Mutating an antibody Fv against regulatory protein GemA

The target was regulatory protein GemA from Desulfobulbaceae, possibly a single domain of it: MPSKADLAKIHIAKKELGLTDEEYRGILSARFGKTTAAKLTPGQSFQLINYFKAQGWKPKYQQKLPGVYSRPNDAQEGKIIALWIELHKAGVIRDRSDRALQSFVRRMTKKKKDHLRWCTTFEKHTIIEALKDWGEREGVNVD

The starting Fv, with heavy chain (HC) and light chain (LC) each numbered sequentially, was: VH: QVQLVQSGAEVKKPGSSVKVSCKASGGNFKDLEISWVRQAPGQGLEWMGGILPMKKVTNYAQKFQGRVTITADESSAYMELSSLRSEDTAVYYCATDDLGLMIDAFEYWGQGTLVTVSS VL: DIQMTQSPSTLSASVGDRVTITCRASQNIYDELAWYQQKPGKAPNLLIYKASTLDTGVPSRFSGSGSGTEFTLTISSLQPDDLATYYCQQSYGLDTFGQGTKVEVK

In silico complex, binder last:
């Protein structure tokens, strides 16, 4: 069940994007197989919020100037890079380059985040989980 | 080598839905990105959407938002298109990119599934 | 969405000719561009990925070049087997295809 904060974001995004009830319910049904936002999982509610952001919804708290970023020494970013390198060492990933990592990040963020440093905490967490799960499937210890 | 085998041709009435399957073999399915691309008679290729089975992350082309649902199980992807219209008559392809290779292109294609929507 | 514009839409050429097809992106896609060949009644076949890398088994008369917003597919000496429709596709953003270029016998 989504948090109250996520439900509020979804409601605001629907309104600000100008979605009709039919369009909104279509998105819920098509992407998640649900009739209402309250029936989404927390992960699904996050996906819906990010989808709305990609469609041009700009939450009030995220309308900062585009060139103001945190320092690149983010612990989650460091973990992602380490996992990428370990998967390459194990032969799971053939291209270790930063370019290939950023391409993977773009895929995991629905092609809406061009670079790891622009990812949210949730996006970075999802990428970490995906890389760990990938290593586990391939029999790789990715400490 | 990845091999993609799709379900057979379908004839549908306007307003109904169609669900096309795409079974992958010869690779690790969770390492693939599966996309759906359609082609109306005499027209070009049109990407509809895709799924990353490893976390079931989906993307849809704006044109198909609200009408298309893409899902996956352990070895197959599915594309469901609802509220069918005559303009939806096309060959529907599944196509894949192997994430381990990161070529960022569709190396493997299914044989295509003709969906005919007749009035 | 990133729009891909191919030119020409139709190209008439003789066997042995050098053929060039151009694809322009509406924004920088770096080298995230692929070329496909499609014959009637068949699925597309990948020719080139990452703008210039030939896929396995593709004849060396095919080559790709470009980066950023301008890309070309070149067939150095057209063969009868190359008579087909060619598509570019970008994968930097949500996937989009060019409208296609049909190569016909002159």
């Amino acid at each position: 069940m989504p948090s109250k904060a996520d439900l509020a974001k979804i409601h605001i995004a629907k309104k600000e994007l100008g979605l009709t009830d039919e369009e909104y319910r279509g998105i819920l049904s098509a992407r998640f197989g649900k009739t209402t936002a309250a029936k989404l999982t927390p992960g699904q509610s996050f996906q819906l919020i990010n989808y709305f952001k990609a469609q041009g919804w700009k939450p009030k708290y995220q309308q900062k100037l585009p060139g103001v970023y945190s320092r690149p020494n983010d612990a989650q970013e460091g973990k992602i890079i380490a996992l990428w390198i370990e998967l390459h060492k194990a032969g799971v990933i053939r291209d270790r380059s930063d370019r290939a990592l950023q391409s993977f990040v773009r895929r995991m963020t629905k092609k809406k985040k061009d670079h790891l440093r622009w990812c949210t905490t949730f996006e970075k967490h999802t990428i970490i989980e995906a890389l760990k799960d990938w290593g586990e499937r391939e029999g790789v210890n990715v400490d | 080598q990845v091999q993609l085998v799709q379900s057979g041709a379908e004839v549908k009435k306007p307003g109904s839905s169609v669900k096309v399957s795409c079974k992958a073999s010869g690779g690790n399915f969770k390492d693939l990105e599966i996309s759906w691309v359609r082609q109306a008679p005499g027209q070009g290729l049109e990407w509809m959407g895709g799924i990353l089975p490893m976390k079931k992350v989906t993307n849809y082309a704006q044109k198909f938002q609200g009408r298309v649902t893409i899902t996956a199980d352990e070895s197959s992807a599915y594309m469901e298109l609802s509220s069918l219209r005559s303009e939806d008559t096309a060959v529907y392809y599944c196509a894949t990119d192997d994430l381990g290779l990161m070529i960022d292109a569709f190396e493997y294609w299914g044989q295509g599934t003709l969906v005919t929507v007749s009035s | 969405d990133i729009q891909m514009t191919q030119s020409p839409s139709t190209l008439s050429a003789s066997v042995g000719d050098r053929v060039t097809i151009t694809c322009r992106a509406s924004q920088n896609i770096y080298d995230e561009l692929a070329w496909y060949q499609q014959k009637p009644g068949k699925a597309p076949n990948l020719l080139i990925y990452k703008a210039s890398t030939l896929d396995t088994g593709v004849p060396s008369r095919f080559s790709g070049s470009g980066s950023g917003t301008e890309f070309t597919l070149t067939i150095s000496s057209l063969q009868p087997d190359d008579l087909a429709t060619y598509y570019c596709q970008q994968s930097y953003g949500l996937d989009t295809f060019g409208q296609g270029t049909k190569v016909e016998v002159k």

Every structure and binding outcome here came from computational prediction rather than measurement.

The first mutant combined HC G100->R and LC E32->D, and its predicted binding was better than that of the starting design. HC G100, in CDR-H3, had formed a backbone-to-backbone hydrogen bond with target R94, which the arginine kept without adding a steady side-chain contact. LC E32, in CDR-L1, had formed salt bridges with target R99 and R106, whereas the shorter aspartate held only R106. HC N28 also lost its hydrogen bond to target E138. These contacts did not explain the gain, and neither mutation could be credited alone. Both were carried forward as the baseline.

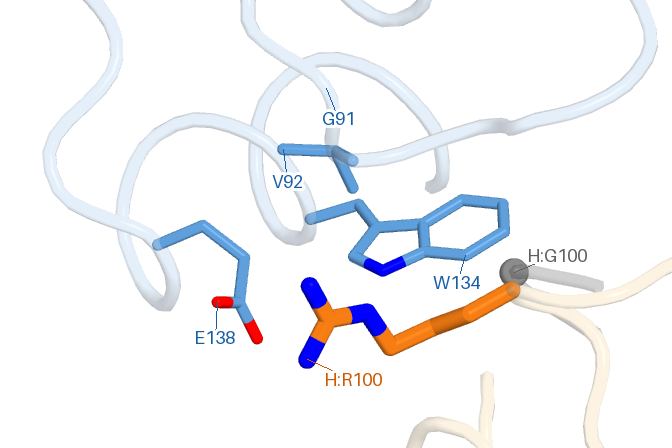
HC G100->R near target G91, V92, W134 and E138, with the old binder laid onto the new pose, the old side chain gray, the new one orange and target residues blue. Here and below, any dashes link polar atoms that lie close in one sampled model; the text goes by what most predictions agree on, which may be fewer bonds.

Next came HC E33->D, HC D104->L and LC D32->L. The predicted outcome was a large loss of affinity. In the baseline, HC E33 in CDR-H1 and HC D104 in CDR-H3 both paired with target R107, HC D104 also hydrogen-bonded to target S103, and LC D32 paired with target R106. The mutant could not be placed reliably on the target, so there were no new contacts to read. Swapping acids for leucines probably left this arginine-rich helix short of charge partners. The baseline stayed.

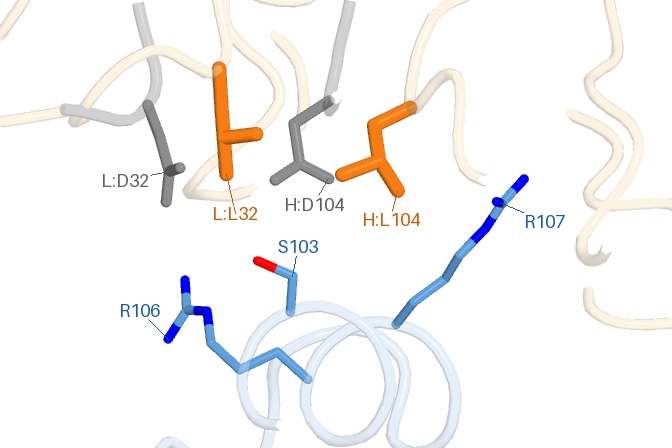
HC D104->L and LC D32->L with target S103, R106 and R107.

When we introduced HC T58->W, we saw much looser predicted binding. This CDR-H2 residue only grazed target K110, whether as threonine or tryptophan, so the contacts offered no explanation. The bulky indole may have disturbed the loop, whose neighboring residues did engage the target. Threonine was kept.

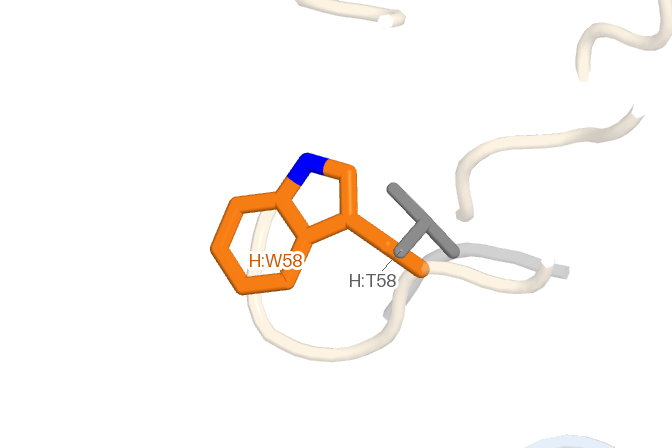
HC T58->W, with no target residue near enough to be drawn.

Following HC K30->R, predicted affinity held at about the baseline level. The CDR-H1 lysine had lain against target R137, and the arginine did the same, with its positive charge close to the target's. Elsewhere, HC V57 picked up target M108 while HC M54 let go of target A130. One long basic side chain apparently served as well as the other, and the baseline was unchanged.

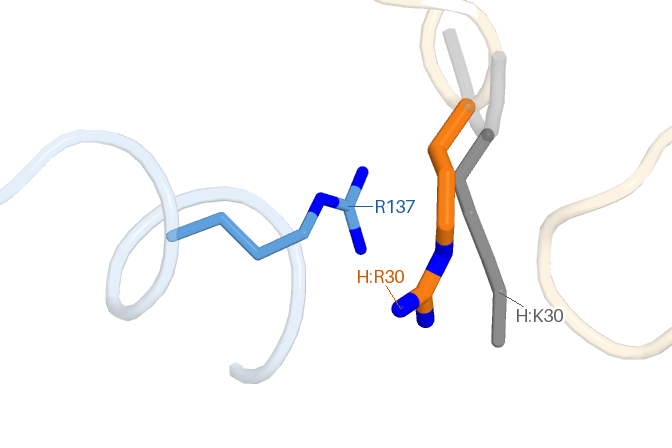
HC K30->R beside target R137.

With HC D31->T and HC D104->N, predicted binding was far worse than the baseline's. HC D31, in CDR-H1, had packed against and hydrogen-bonded to target W134 and formed a salt bridge with target R137, despite sitting near the like charge of target E138. HC D104 had engaged target S103 and R107. No dependable binding pose emerged for the mutant. Threonine and asparagine can form hydrogen bonds but carry no charge, so the missing salt bridges were a plausible cause, though the two effects could not be separated. Neither mutation was kept.

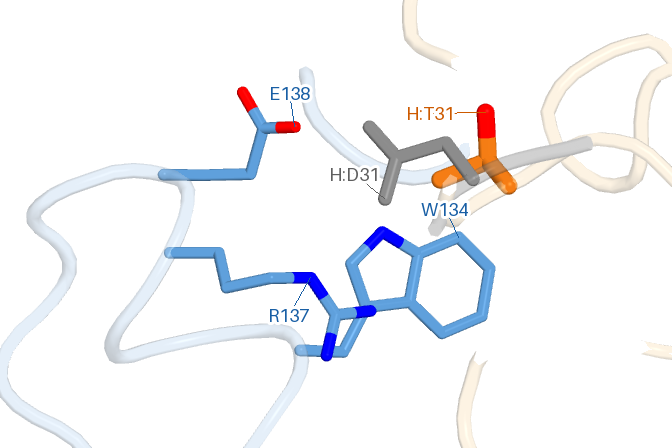
HC D31->T with target W134, R137 and E138.

The next mutant paired HC M102->L with HC D104->L, and the prediction was a steep drop in affinity. HC M102, in CDR-H3, had rested on target A100, S103 and F104, close to where HC D104 met target S103 and R107. Again the model settled on no reliable arrangement. Branched leucine might have fitted less well than flexible methionine, but HC D104 had been replaced in every mutant that lost its pose so far, making it the likelier suspect. The baseline stood.

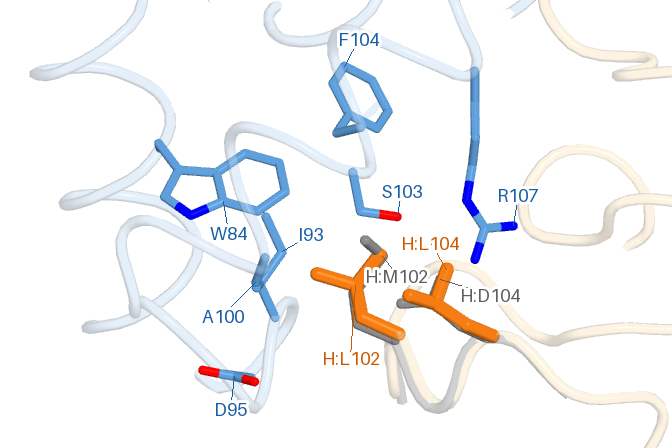
HC M102->L and HC D104->L laid onto the earlier design's pose, among target residues including A100, S103, F104 and R107.

Introducing HC V57->I gave tighter predicted binding. In the baseline this CDR-H2 valine had packed only against target K110, while isoleucine reached both K110 and M108. Valine had touched target M108 in some other models, so the extra methyl group probably firmed up a marginal hydrophobic contact. As the sole mutation, it earned the credit and joined the baseline.

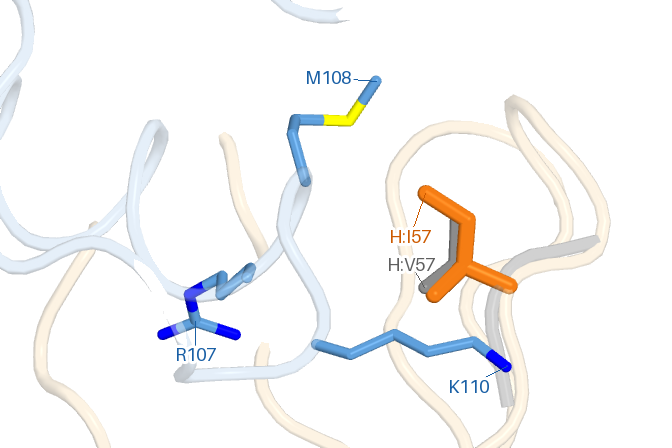
HC V57->I with target R107, M108 and K110.

After HC D31->N, HC I57->V and HC D104->E, predicted affinity fell far below the baseline. HC N31 kept its contacts with target W134 and hydrogen-bonded to target E138, but gave up the salt bridge to target R137. HC V57 still touched target M108 and K110, although it undid the previous gain. HC E104 retained target S103 and R107 but lost the salt bridge that the aspartate made to target R99 in this baseline, and HC M54 slipped off target A130. Side-chain length might therefore matter at HC 104 as well as charge, but any of the three mutations could have contributed. All were discarded.

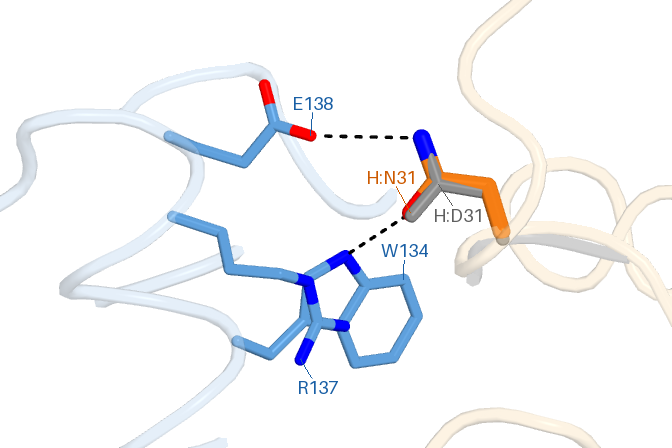
HC D31->N with target W134, R137 and E138, the old binder laid onto the new pose.

With HC K30->R, HC P53->V and HC K55->F together, predicted binding was better than the baseline's. HC R30 lay against target R137 as the lysine had, and CDR-H2 position 53 made no lasting target contact as either proline or valine. HC K55 had stretched across target M108, T126, E129 and A130, whereas the phenylalanine settled on target F104, M108 and A130, a nonpolar patch well suited to an aromatic ring.

The pose also shifted. HC R100 gained a hydrogen bond to the backbone of target V92 and a salt bridge with target E138, while HC D31 left target W134 and HC M54 left target F104. Since HC K30->R had been neutral alone, the phenylalanine was an appealing explanation, but removing the proline could also have reshaped the loop. All three mutations entered the baseline.

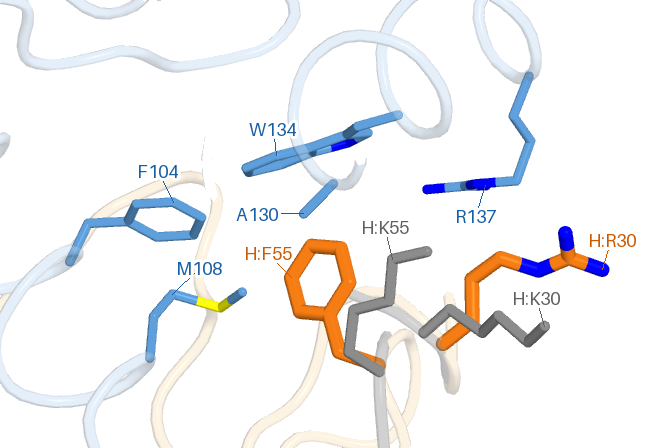
HC K55->F and HC K30->R with target F104, M108, A130, W134 and R137, the old binder laid onto the new pose.

Then came HC L99->I and LC Y92->G, for which the predicted outcome was a large loss of affinity. In CDR-H3, HC I99 packed against target R107 and W134 just as the leucine had. In CDR-L3, LC Y92 had lain against target R106 and D114 and made a backbone hydrogen bond to R106, but glycine hardly reached either. HC D104 traded target R99 for R106, and LC K50 lost target D95 and R99. New contacts from HC M102 to target A100 and LC D95 to target K111 did not compensate. Losing the ring seemed the likelier cause, though it was not isolated. The baseline was retained.

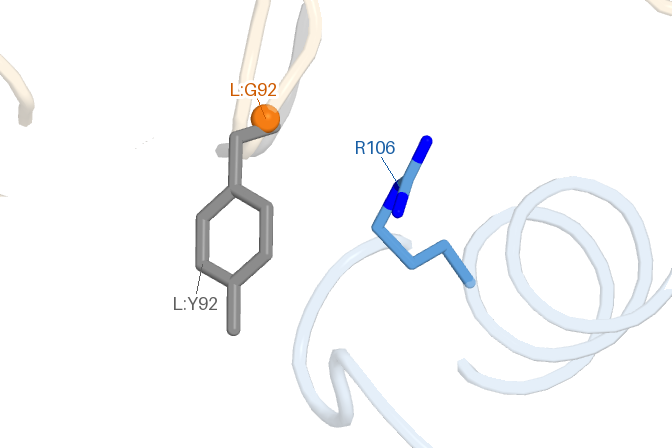
LC Y92->G beside target R106, the old binder laid onto the new pose.

When we introduced LC Y92->F, predicted binding held steady. Phenylalanine preserved the packing against target R106 and D114 and the backbone hydrogen bond to R106, and it also touched target L65. The hydroxyl thus appeared dispensable, consistent with the ring doing the work. With no clear gain, tyrosine stayed.

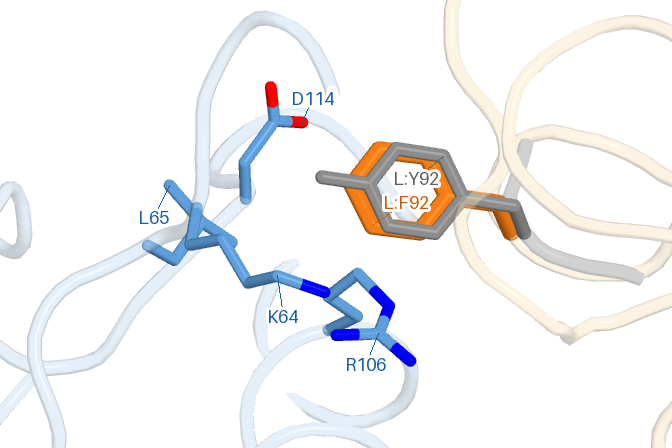
LC Y92->F with target K64, L65, R106 and D114.

Following HC D97->S, predicted affinity decreased. The CDR-H3 aspartate had formed a salt bridge with target R107, while serine made no persistent target contact. HC M102 also moved from target R107 to A100, and HC R100 lost its salt bridge with target E138. The short, neutral side chain probably could not help hold target R107 in place, and the aspartate was kept.

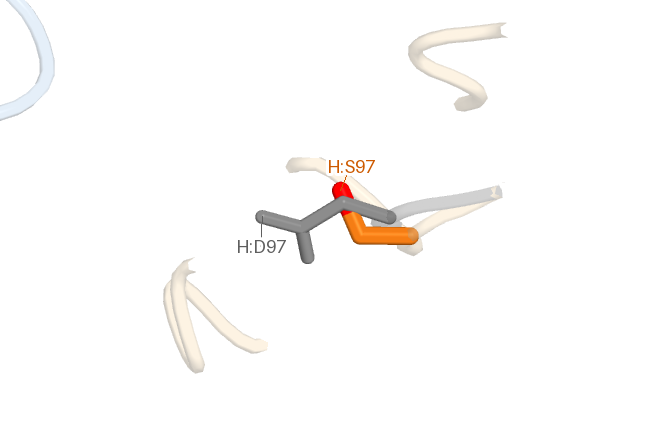
HC D97->S, the old binder laid onto the new pose, with no target residue close enough to show.

With HC E33->Q, predicted binding was on par with the baseline. The glutamate's salt bridge to target R107 became a hydrogen bond. HC R100 lost target E138 but hydrogen-bonded to the backbone of target G91, and HC M102 gained target A100. A neutral partner of the same length apparently sufficed here, perhaps because HC D97 and D104 still supplied charge around target R107. The baseline did not change.

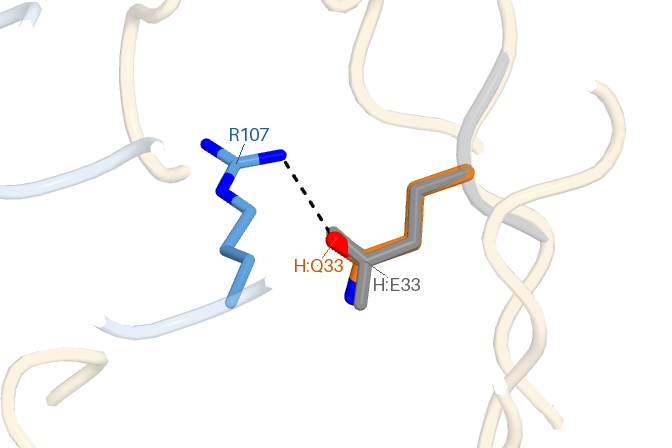
HC E33->Q beside target R107, the old binder laid onto the new pose.

For LC D31->T with LC G93->H, the prediction was no real change in affinity. LC D31, in CDR-L1, had formed salt bridges with target K64 and R99, whereas threonine only brushed R99. In CDR-L3, LC H93 kept the glycine's backbone hydrogen bond to target K111 and added a hydrogen bond to target D114. A loss and a gain may have canceled, or both positions may have been tolerant. Neither mutation was adopted.

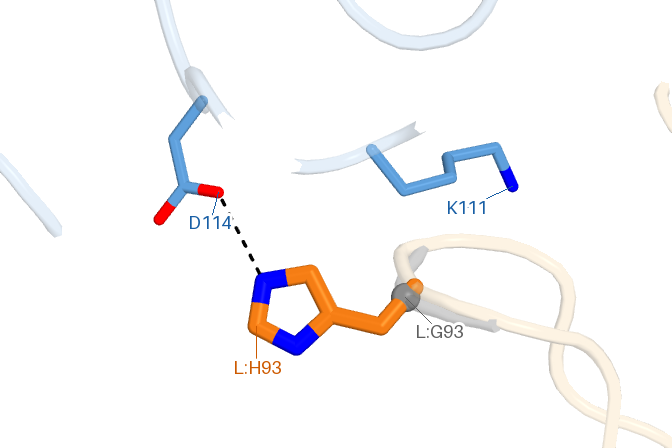
LC G93->H with target K111 and D114.

Introducing HC R100->F and LC D32->Q gave much looser predicted binding. HC R100 had engaged target V92, the backbone of R94 and the charge of E138. The phenylalanine instead sat against target F104, A130, W134 and R137, in a shifted pose. LC Q32 packed against and hydrogen-bonded to target R99, replacing the aspartate's salt bridges to target R99 and R106. HC R30 gained target D133, HC F55 gained target T126 and HC D98 gained target R137, while HC M54 lost target W134. The new contacts apparently could not make up for losing the hold on the target loop and the charge pairs, though the blame could not be divided. Both mutations were dropped.

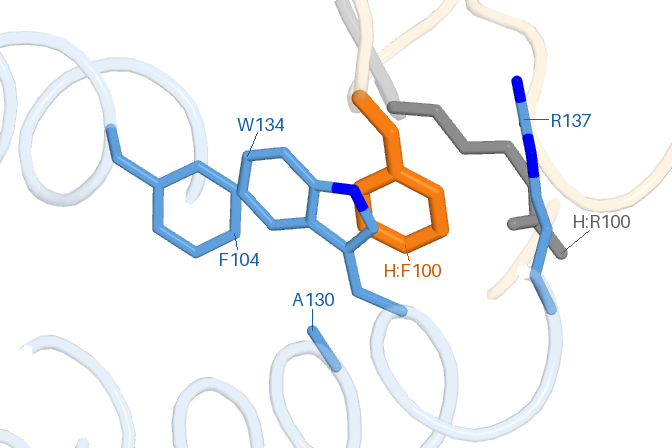
HC R100->F with target F104, A130, W134 and R137, the old binder laid onto the new pose.

The best design overall carried HC K30->R, P53->V, K55->F, V57->I and G100->R, plus LC E32->D. It had a confidently modelled interface and far better predicted binding than the start.

Its sequence was: VH: QVQLVQSGAEVKKPGSSVKVSCKASGGNFRDLEISWVRQAPGQGLEWMGGILVMFKITNYAQKFQGRVTITADESSAYMELSSLRSEDTAVYYCATDDLRLMIDAFEYWGQGTLVTVSS VL: DIQMTQSPSTLSASVGDRVTITCRASQNIYDDLAWYQQKPGKAPNLLIYKASTLDTGVPSRFSGSGSGTEFTLTISSLQPDDLATYYCQQSYGLDTFGQGTKVEVK

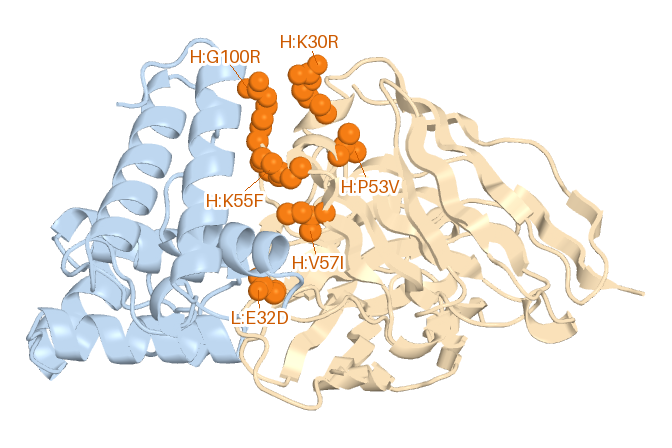
The whole final complex, with the target pale blue, the binder pale orange and side chains that differ from the start as orange spheres.

Overall, the predictions favored acidic residues facing the target's basic helix, with aspartates at HC 97 and HC 104 around target R107 and at LC 32 for target R99 and R106. HC 33 accepted glutamate or glutamine. They also favored hydrophobic side chains over the target F104, M108 and A130 patch, with isoleucine at HC 57 and, less certainly, phenylalanine at HC 55. An aromatic ring suited LC 92 against target R106 and D114, and the best design had HC R100 along the target V92 to R94 loop and HC D31 paired with target R137.

The changes to avoid, by these predictions, were tryptophan at HC 58 and serine at HC 97. Replacing HC D104, HC D31, HC R100 or LC D32, or stripping the ring from LC 92, always came with a large predicted loss, although each was tried only alongside other mutations.